# Substitutions in a minibinder designed against a Bacteroidota four-helix bundle protein

Target, a four-helix bundle protein from Bacteroidota (possibly one domain of it): MATIKQFEDLEIWKLARILCQDIFKIGNSSDLKTDYKLYNQINVSSGSIMDNIAEGFERNGNREFIQFLSIAKASCGETRSQLYRILDRKYITSETFETLKTATLVLSKKISAFINYLSKSDMKGSKYKSRQP

Starting minibinder, 87 residues: MEEDIKELLEDDSPKAEITLFEILFVEMGFDPDDLSEEEMDELPDKLRKALEKARKEYKENGMSLDEAVKMLIKALEEIKEEIKEKN

The predicted pose of the binder on its target:
Amino acid sequence: MATIKQFEDLEIWKLARILCQDIFKIGNSSDLKTDYKLYNQINVSSGSIMDNIAEGFERNGNREFIQFLSIAKASCGETRSQLYRILDRKYITSETFETLKTATLVLSKKISAFINYLSKSDMKGSKYKSRQP
Amino acid sequence: MEEDIKELLEDDSPKAEITLFEILFVEMGFDPDDLSEEEMDELPDKLRKALEKARKEYKENGMSLDEAVKMLIKALEEIKEEIKEKN
């Protein structure tokens, strides 16, 4: 494993990339690609996982990283919800659905562990006090 | 792993501690589900202290890079074993 110097080194980013590739592939093997709105929605949602991990990393603060990781985790949920719609419309098999659903759940859990770790760290990047909800 | 740890000892950026977390969960096989809430709460401080000690020995106390790497690896393994013994 490489030292974490860039977002490409992060396990969660690598897993998100694989998920995005798998999502793209189901459009090529089914009528999903012709369901333009749904196919576009799931590609946007899964791509947002990758992109929010990367953006949070580039912001150079634990608090900011946590904020973007939280968005990435939410995008995992959106992707999982859209997989149910894809299953219900018969675009993928139950086997493919379970594989992709599991991938979103594994990724969501790893992002959560990362958020938890960062939130407990002494490495707070904010120069001013943040507001609590 | 040894190459990653060498870079950790040379790198003072806030992102260096992310590498320790990845080492534990990816290379050393920690499963977040195996840690209790209390163990997860304590983990960042334990990792930070281990890294800071190794850096101090290397940068301030004349320990060689190779020796400091071995010291940090040993500290990480002790943390892993401590968690296993509690669980």

The site spanned the target's N-terminal residues, a hydrophobic patch including Phe57, Phe114 and Tyr117, and nearby lysines. The binder's first helix lay against the N-terminal segment, its second crossed the patch, and its third reached target Tyr117 and Lys120. All structures and effects on binding described here were computed, and none was measured. Each mutant was compared with the reference, the best design up to that point.

1. Asp11Asn was predicted to be tolerated, and the starting design remained the reference. Neither side chain at this binder loop position made steady contact with the target, which may explain why removing the charge mattered little. Elsewhere, binder Glu17 gained a hydrogen bond involving target Tyr117, while binder Glu22 and Ile23 lost contact with target Met1.

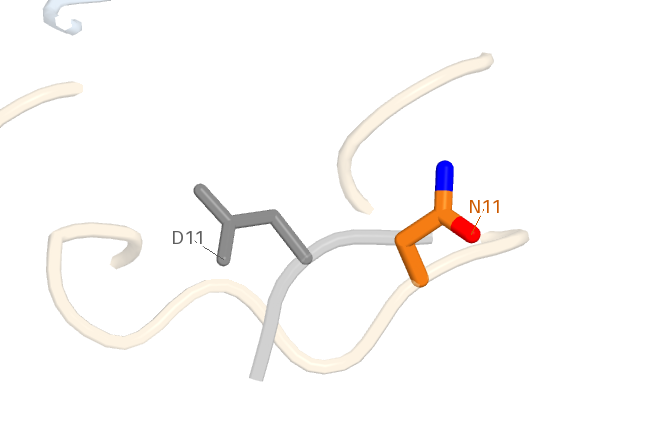
Asp11Asn, with no target residue near enough to draw; close-ups show the old side chain in gray, the new one in orange and target residues in blue. Here and below, any dashes link polar atoms that lie close in one sampled model; the text counts only contacts that most of the models share.

2. Thr19Ile was predicted to improve binding and became the reference. In the second helix, threonine had rested against target Thr3 and Ile4 and hydrogen-bonded to the Ile4 backbone. Isoleucine kept only the packing against Ile4. The pose shifted, and binder Asp4 took up a hydrogen bond to that backbone, although some other N-terminal contacts were lost. A hydrophobic partner for Ile4, with the polar interaction supplied from elsewhere, plausibly suited the site better.

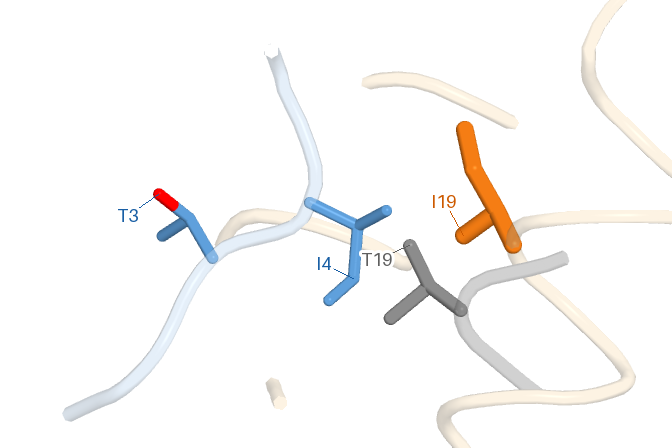
Thr19Ile beside target Thr3 and Ile4.

3. Met40Leu gave a predicted loss and was discarded. The methionine, in the third helix, had only grazed target Asn116, yet the mutant could not be placed on the target with confidence. So marginal a contact did not explain the result.

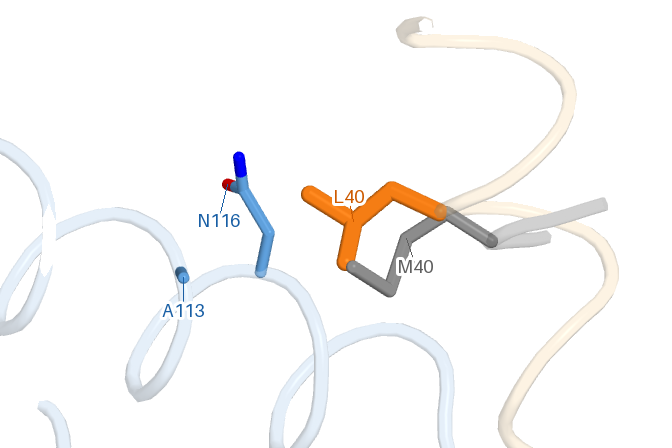
Met40Leu with target Ala113 and Asn116.

4. Phe21Ile was predicted to be severely damaging, leaving the reference unchanged. From the second helix, the phenylalanine had lain against target Ala113, Phe114 and Tyr117; with isoleucine, no reliable complex emerged. A smaller, branched side chain probably could not cover this surface as a flat aromatic ring did, despite being hydrophobic.

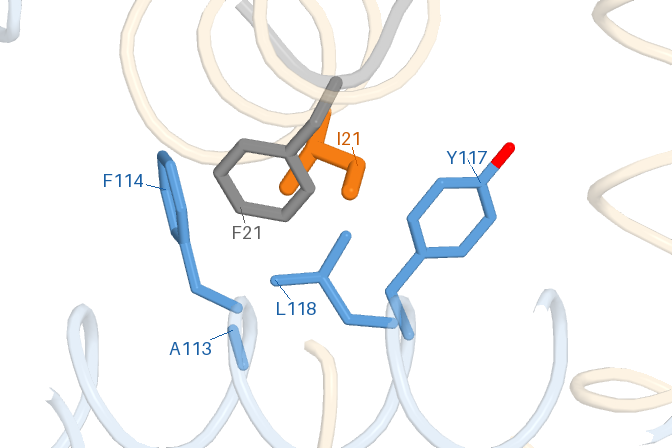
Phe21Ile among target Ala113, Phe114, Tyr117 and Leu118.

5. Phe21Asp, Asp33Glu and Met40Arg together produced a large predicted loss and were dropped. The mutant had no dependable pose. It placed a charge where the ring had met the target's hydrophobic patch, lengthened the loop residue paired with target Lys109, and added another charge near target Asn116. Loss of the ring was a likely contributor, given mutant 4, but the effects could not be separated.

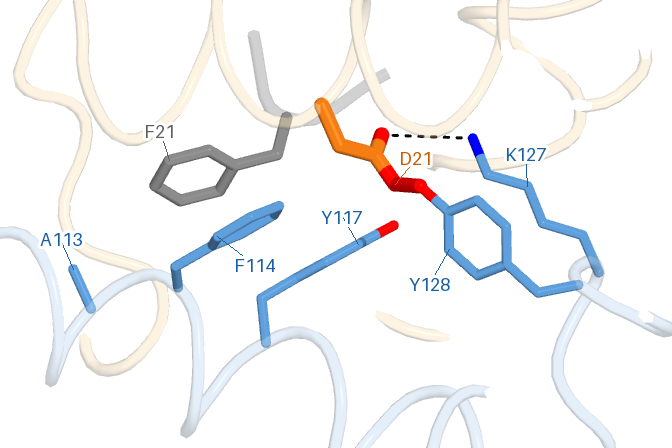
Phe21Asp with target Ala113, Phe114, Tyr117, Lys127 and Tyr128.

6. The combination of Glu17Asp, Ile18Leu and Leu20Tyr was predicted to impair binding greatly and was not retained. Within the second helix, Glu17 had contacted target Asn62 and Ser121, Ile18 had nestled against target Phe57, Phe65 and Phe114, and Leu20 had brushed target Tyr117. The mutant's position on the target was uncertain. Changing the reach and shape of these neighbouring side chains may have spoiled the fit, though no single substitution could be blamed.

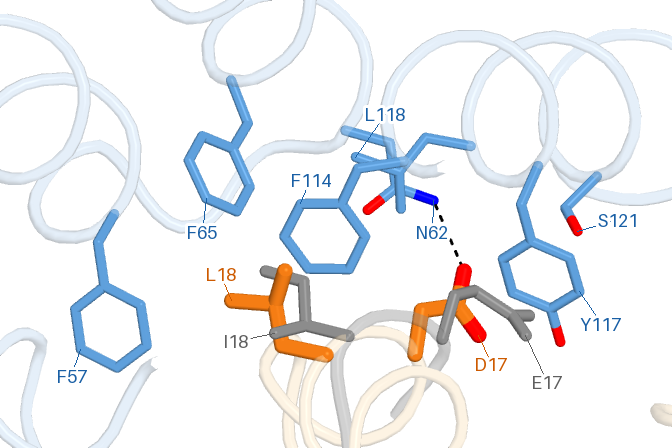
Ile18Leu and Glu17Asp with target Phe57, Asn62, Phe65, Phe114, Tyr117, Leu118 and Ser121.

7. Asp33Tyr caused a large predicted loss and was set aside. The loop aspartate had formed a salt bridge with target Lys109, and the mutant yielded no trustworthy binding arrangement. A bulky, neutral tyrosine could not supply that charge pairing and may also have disturbed the loop.

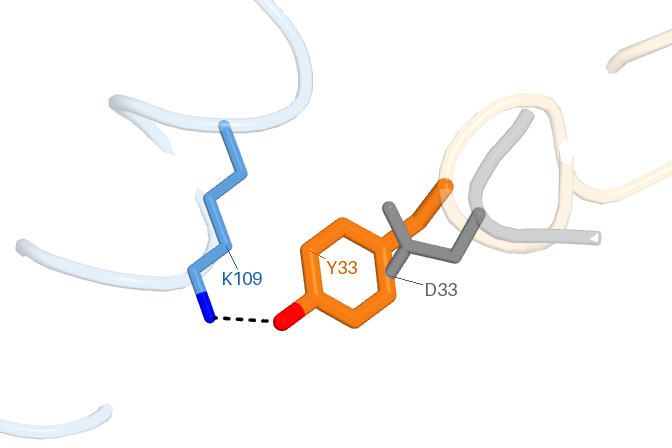
Asp33Tyr beside target Lys109.

8. Glu27Gln was predicted to be advantageous and was carried into the reference. Both side chains, in the second helix, made only glancing contact with target Ala2 and Ile4, so the contacts offered no explanation. Removing a negative charge from an acidic binder while preserving side-chain size may have helped.

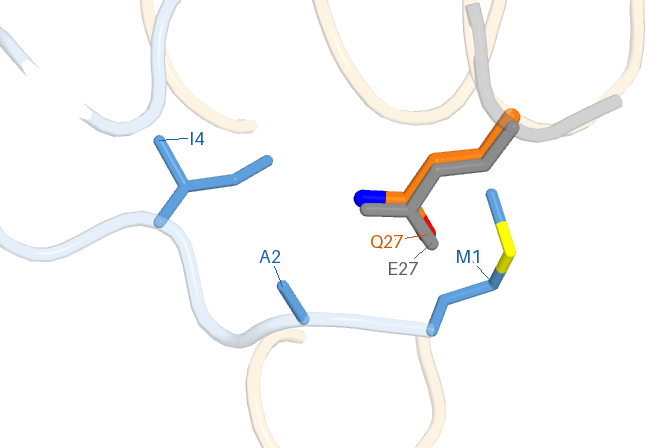
Glu27Gln near target Met1, Ala2 and Ile4.

9. Arg48Phe was predicted to impair binding and was not adopted. In the reference, this third-helix arginine had scarcely reached target Gly125, whereas phenylalanine packed against target Tyr117, Ser121 and Lys124. Meanwhile, binder Lys15 lost its hydrogen bond to the backbone of target Phe57. The added packing may therefore have come at the expense of the fit elsewhere.

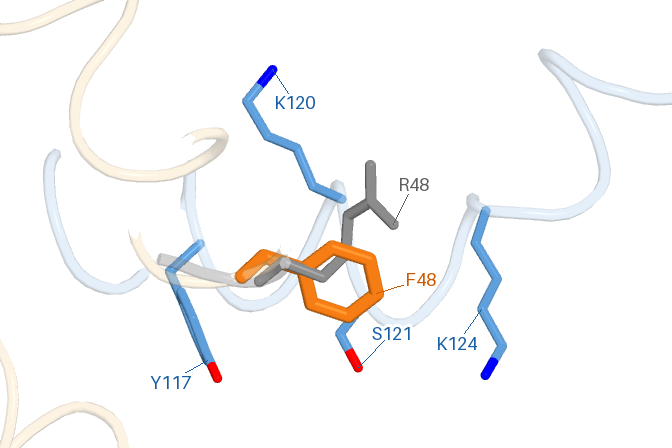
Arg48Phe with target Tyr117, Lys120, Ser121 and Lys124, the old binder superimposed on the new pose.

10. Val26Leu was predicted to be highly damaging, and valine was kept. It had sat against target Glu11 from the second helix, while the leucine mutant could not be docked convincingly. The result suggested limited room for a longer side chain there.

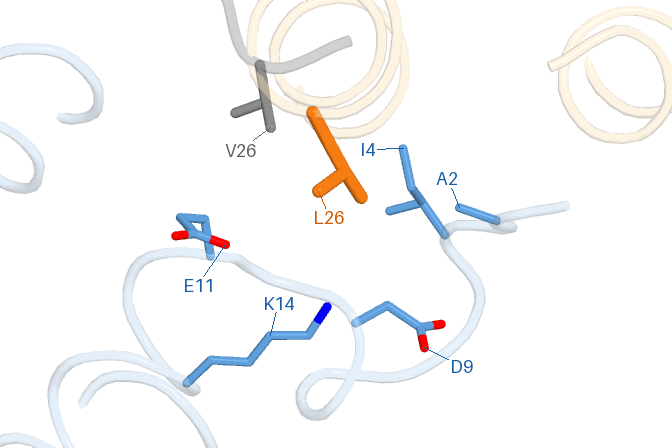
Val26Leu with target Ala2, Ile4, Asp9, Glu11 and Lys14.

11. Asp4Asn resulted in a predicted loss and was discarded. The first-helix aspartate had packed against target Thr3 and Ile4 and hydrogen-bonded to the Ile4 backbone. Asparagine kept that bond and added one to the backbone of target Ala2, but no longer packed against Ile4; binder Met40 also gained contact with target Tyr117. A charged carboxylate may have been the better partner for the exposed backbone, although the contacts alone did not settle this.

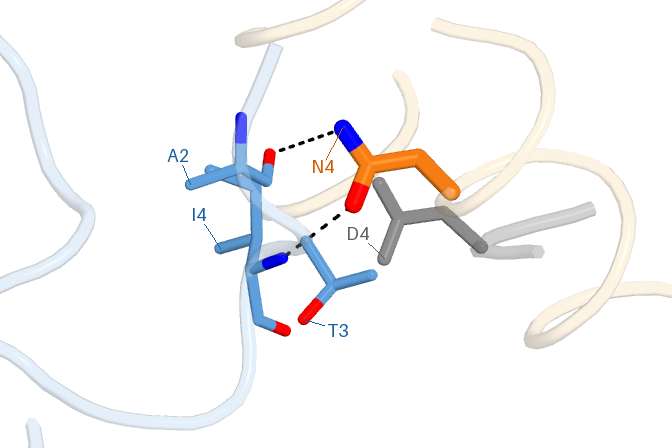
Asp4Asn against target Ala2, Thr3 and Ile4.

12. Glu3Gln, Pro32Arg and Glu37Ser were jointly predicted to impair binding severely, so none was kept. No confident complex was obtained. Loop residue Pro32 had rested on target Ala113, whereas Glu3 had only skimmed target Thr3 and Glu37 had no steady partner. Replacing a rigid proline with a long cation near target Lys110 was a plausible cause, but was not tested alone.

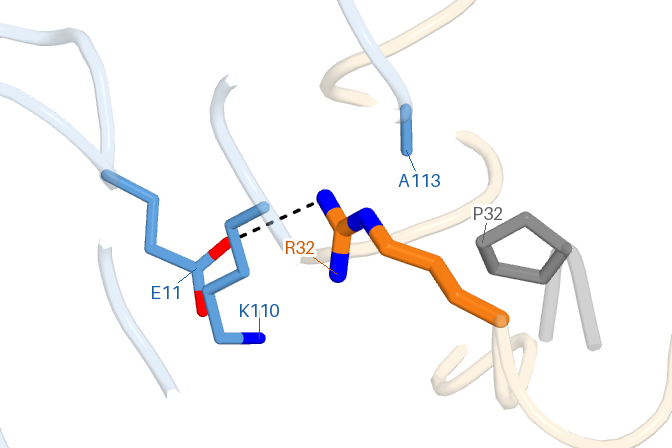
Pro32Arg with target Glu11, Lys110 and Ala113.

13. Leu24Phe gave a large predicted gain and became the reference. Neither residue at this second-helix position touched the target consistently, so direct contacts did not account for the gain. The larger ring may have improved packing within the binder and steadied the helix that crossed the patch.

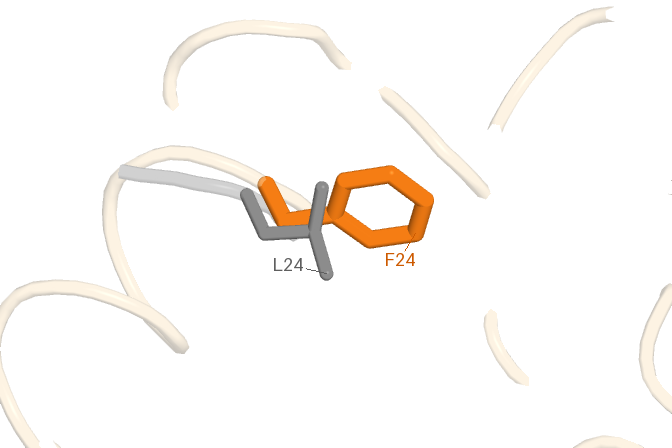
Leu24Phe, with no target residue close enough to be shown.

14. Ile18Glu was predicted to be strongly damaging and was dropped. Isoleucine had packed against target Phe57, Phe65, Phe114 and Leu118, of which glutamate retained only Phe65 and Phe114. Binder Glu22 and Phe25 also lost their contacts with target Phe114 and Tyr117, respectively, although binder Glu17 gained a hydrogen bond to Tyr117. Burying a carboxylate in this hydrophobic cluster was probably costly.

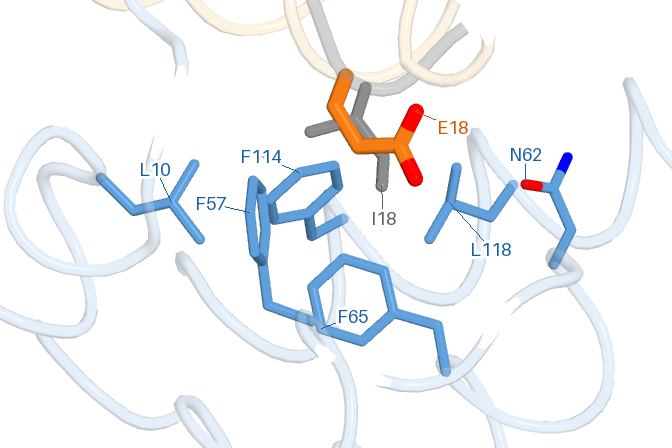
Ile18Glu among target Leu10, Phe57, Asn62, Phe65, Phe114 and Leu118.

15. Phe30Met, Glu39Asp and Ala75Met were together predicted to be advantageous, and all entered the reference. These positions, in a loop, the third helix and the fourth helix, had no steady target contact before or after. Binder Glu17 gained a hydrogen bond to target Tyr117. An indirect effect through the binder's fold was possible, but could not be assigned to any one substitution.

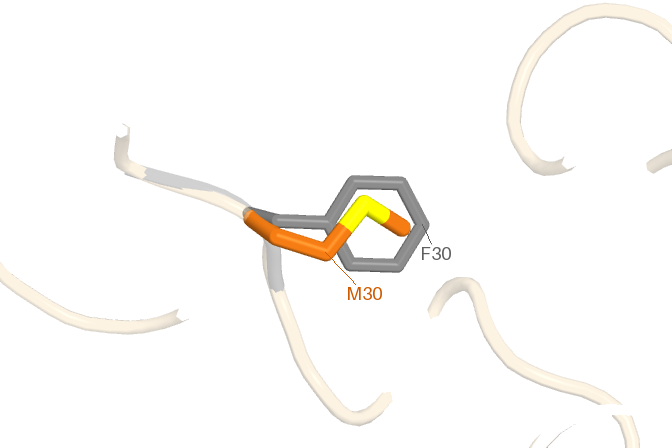
Phe30Met, with no target residue within drawing range.

16. Phe21Tyr was predicted to be tolerated, and the reference kept phenylalanine. Tyrosine preserved the packing against target Ala113, Phe114 and Tyr117 and added a hydrogen bond to the Phe114 backbone, while binder Glu22 lost contact with Phe114. Set beside the isoleucine and aspartate mutants, this suggested that the aromatic ring was the important feature, with no net benefit from a hydroxyl.

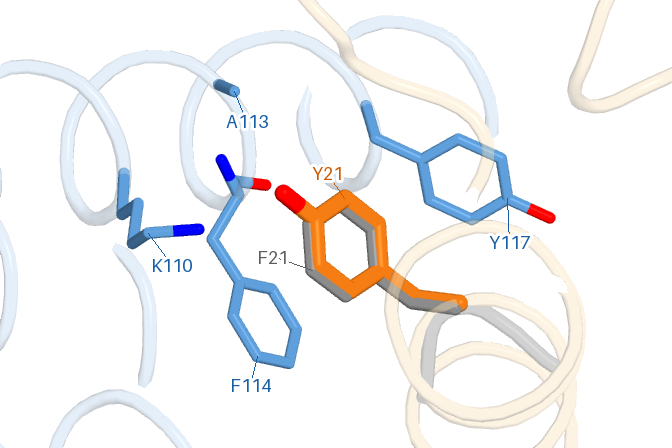
Phe21Tyr with target Lys110, Ala113, Phe114 and Tyr117.

17. Glu3Pro left predicted binding essentially unchanged and was not carried forward. Both residues lay against target Met1, although binder Glu17 lost its hydrogen bond to target Tyr117. Proline is often accommodated in the first turn of a helix, which may explain the tolerance.

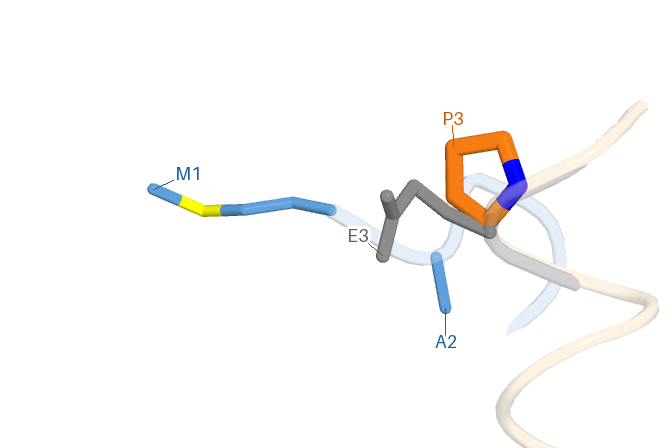
Glu3Pro beside target Met1 and Ala2.

18. Glu7Lys was predicted to be damaging and was not retained. The first-helix glutamate had contacted target Ala2 and formed a salt bridge with target Lys5; lysine made only faint contact with target Ile4 and Lys5. Binder Glu3 gained contact with target Thr3, but this apparently did not offset replacing an attractive charge pair with like charges.

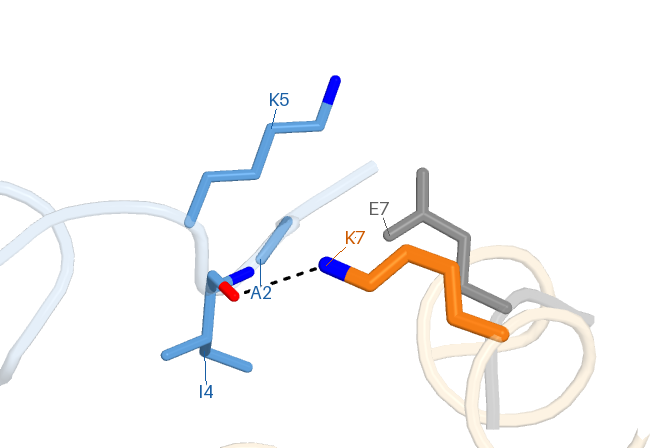
Glu7Lys with target Ala2, Ile4 and Lys5.

The best design was mutant 15, carrying Thr19Ile, Leu24Phe, Glu27Gln, Phe30Met, Glu39Asp and Ala75Met. It showed a large predicted gain over the starting design, and its interface was modelled with confidence.

Final sequence: MEEDIKELLEDDSPKAEIILFEIFFVQMGMDPDDLSEEDMDELPDKLRKALEKARKEYKENGMSLDEAVKMLIKMLEEIKEEIKEKN

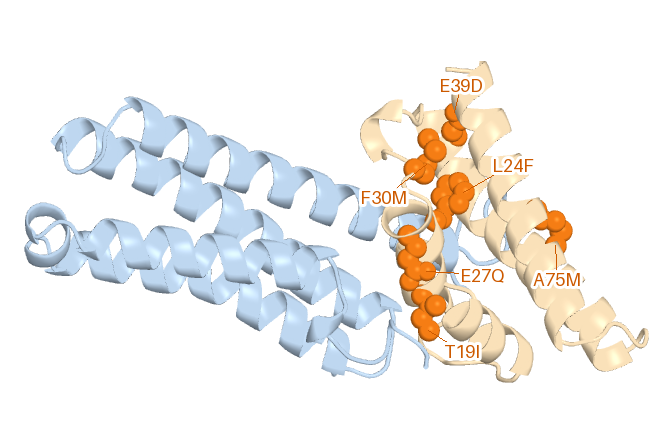
The whole final complex, with the target in pale blue, the binder in pale orange and side chains that differ from the start as orange spheres.

The predictions favored a hydrophobic centre on the binder's second helix: an aromatic ring at position 21 against target Ala113, Phe114 and Tyr117, isoleucine at 18 in the target's phenylalanine cluster, isoleucine at 19 against target Ile4, and a compact valine at 26. Around it, they favored binder Asp4 at the target's N-terminal backbone, Glu7 opposite target Lys5 and Asp33 opposite target Lys109. The final model also paired binder Asp41 with target Lys120 and surrounded target Tyr117 with binder Phe25, Met40, Leu43, Pro44 and Leu47, although of these only Met40 was varied. Binder Phe24, a neutral Gln27 and the combined substitutions at 30, 39 and 75 were favored despite little or no direct contact when introduced, though Gln27 hydrogen-bonded to target Thr3 in the final model.

The predictions argued against removing the ring at 21, placing a charge at 18, lengthening the side chain at 26, using leucine at 40, or giving up the acids at 4, 7 and 33. Additional contacts alone, as with Arg48Phe and Asp4Asn, did not ensure better predicted binding.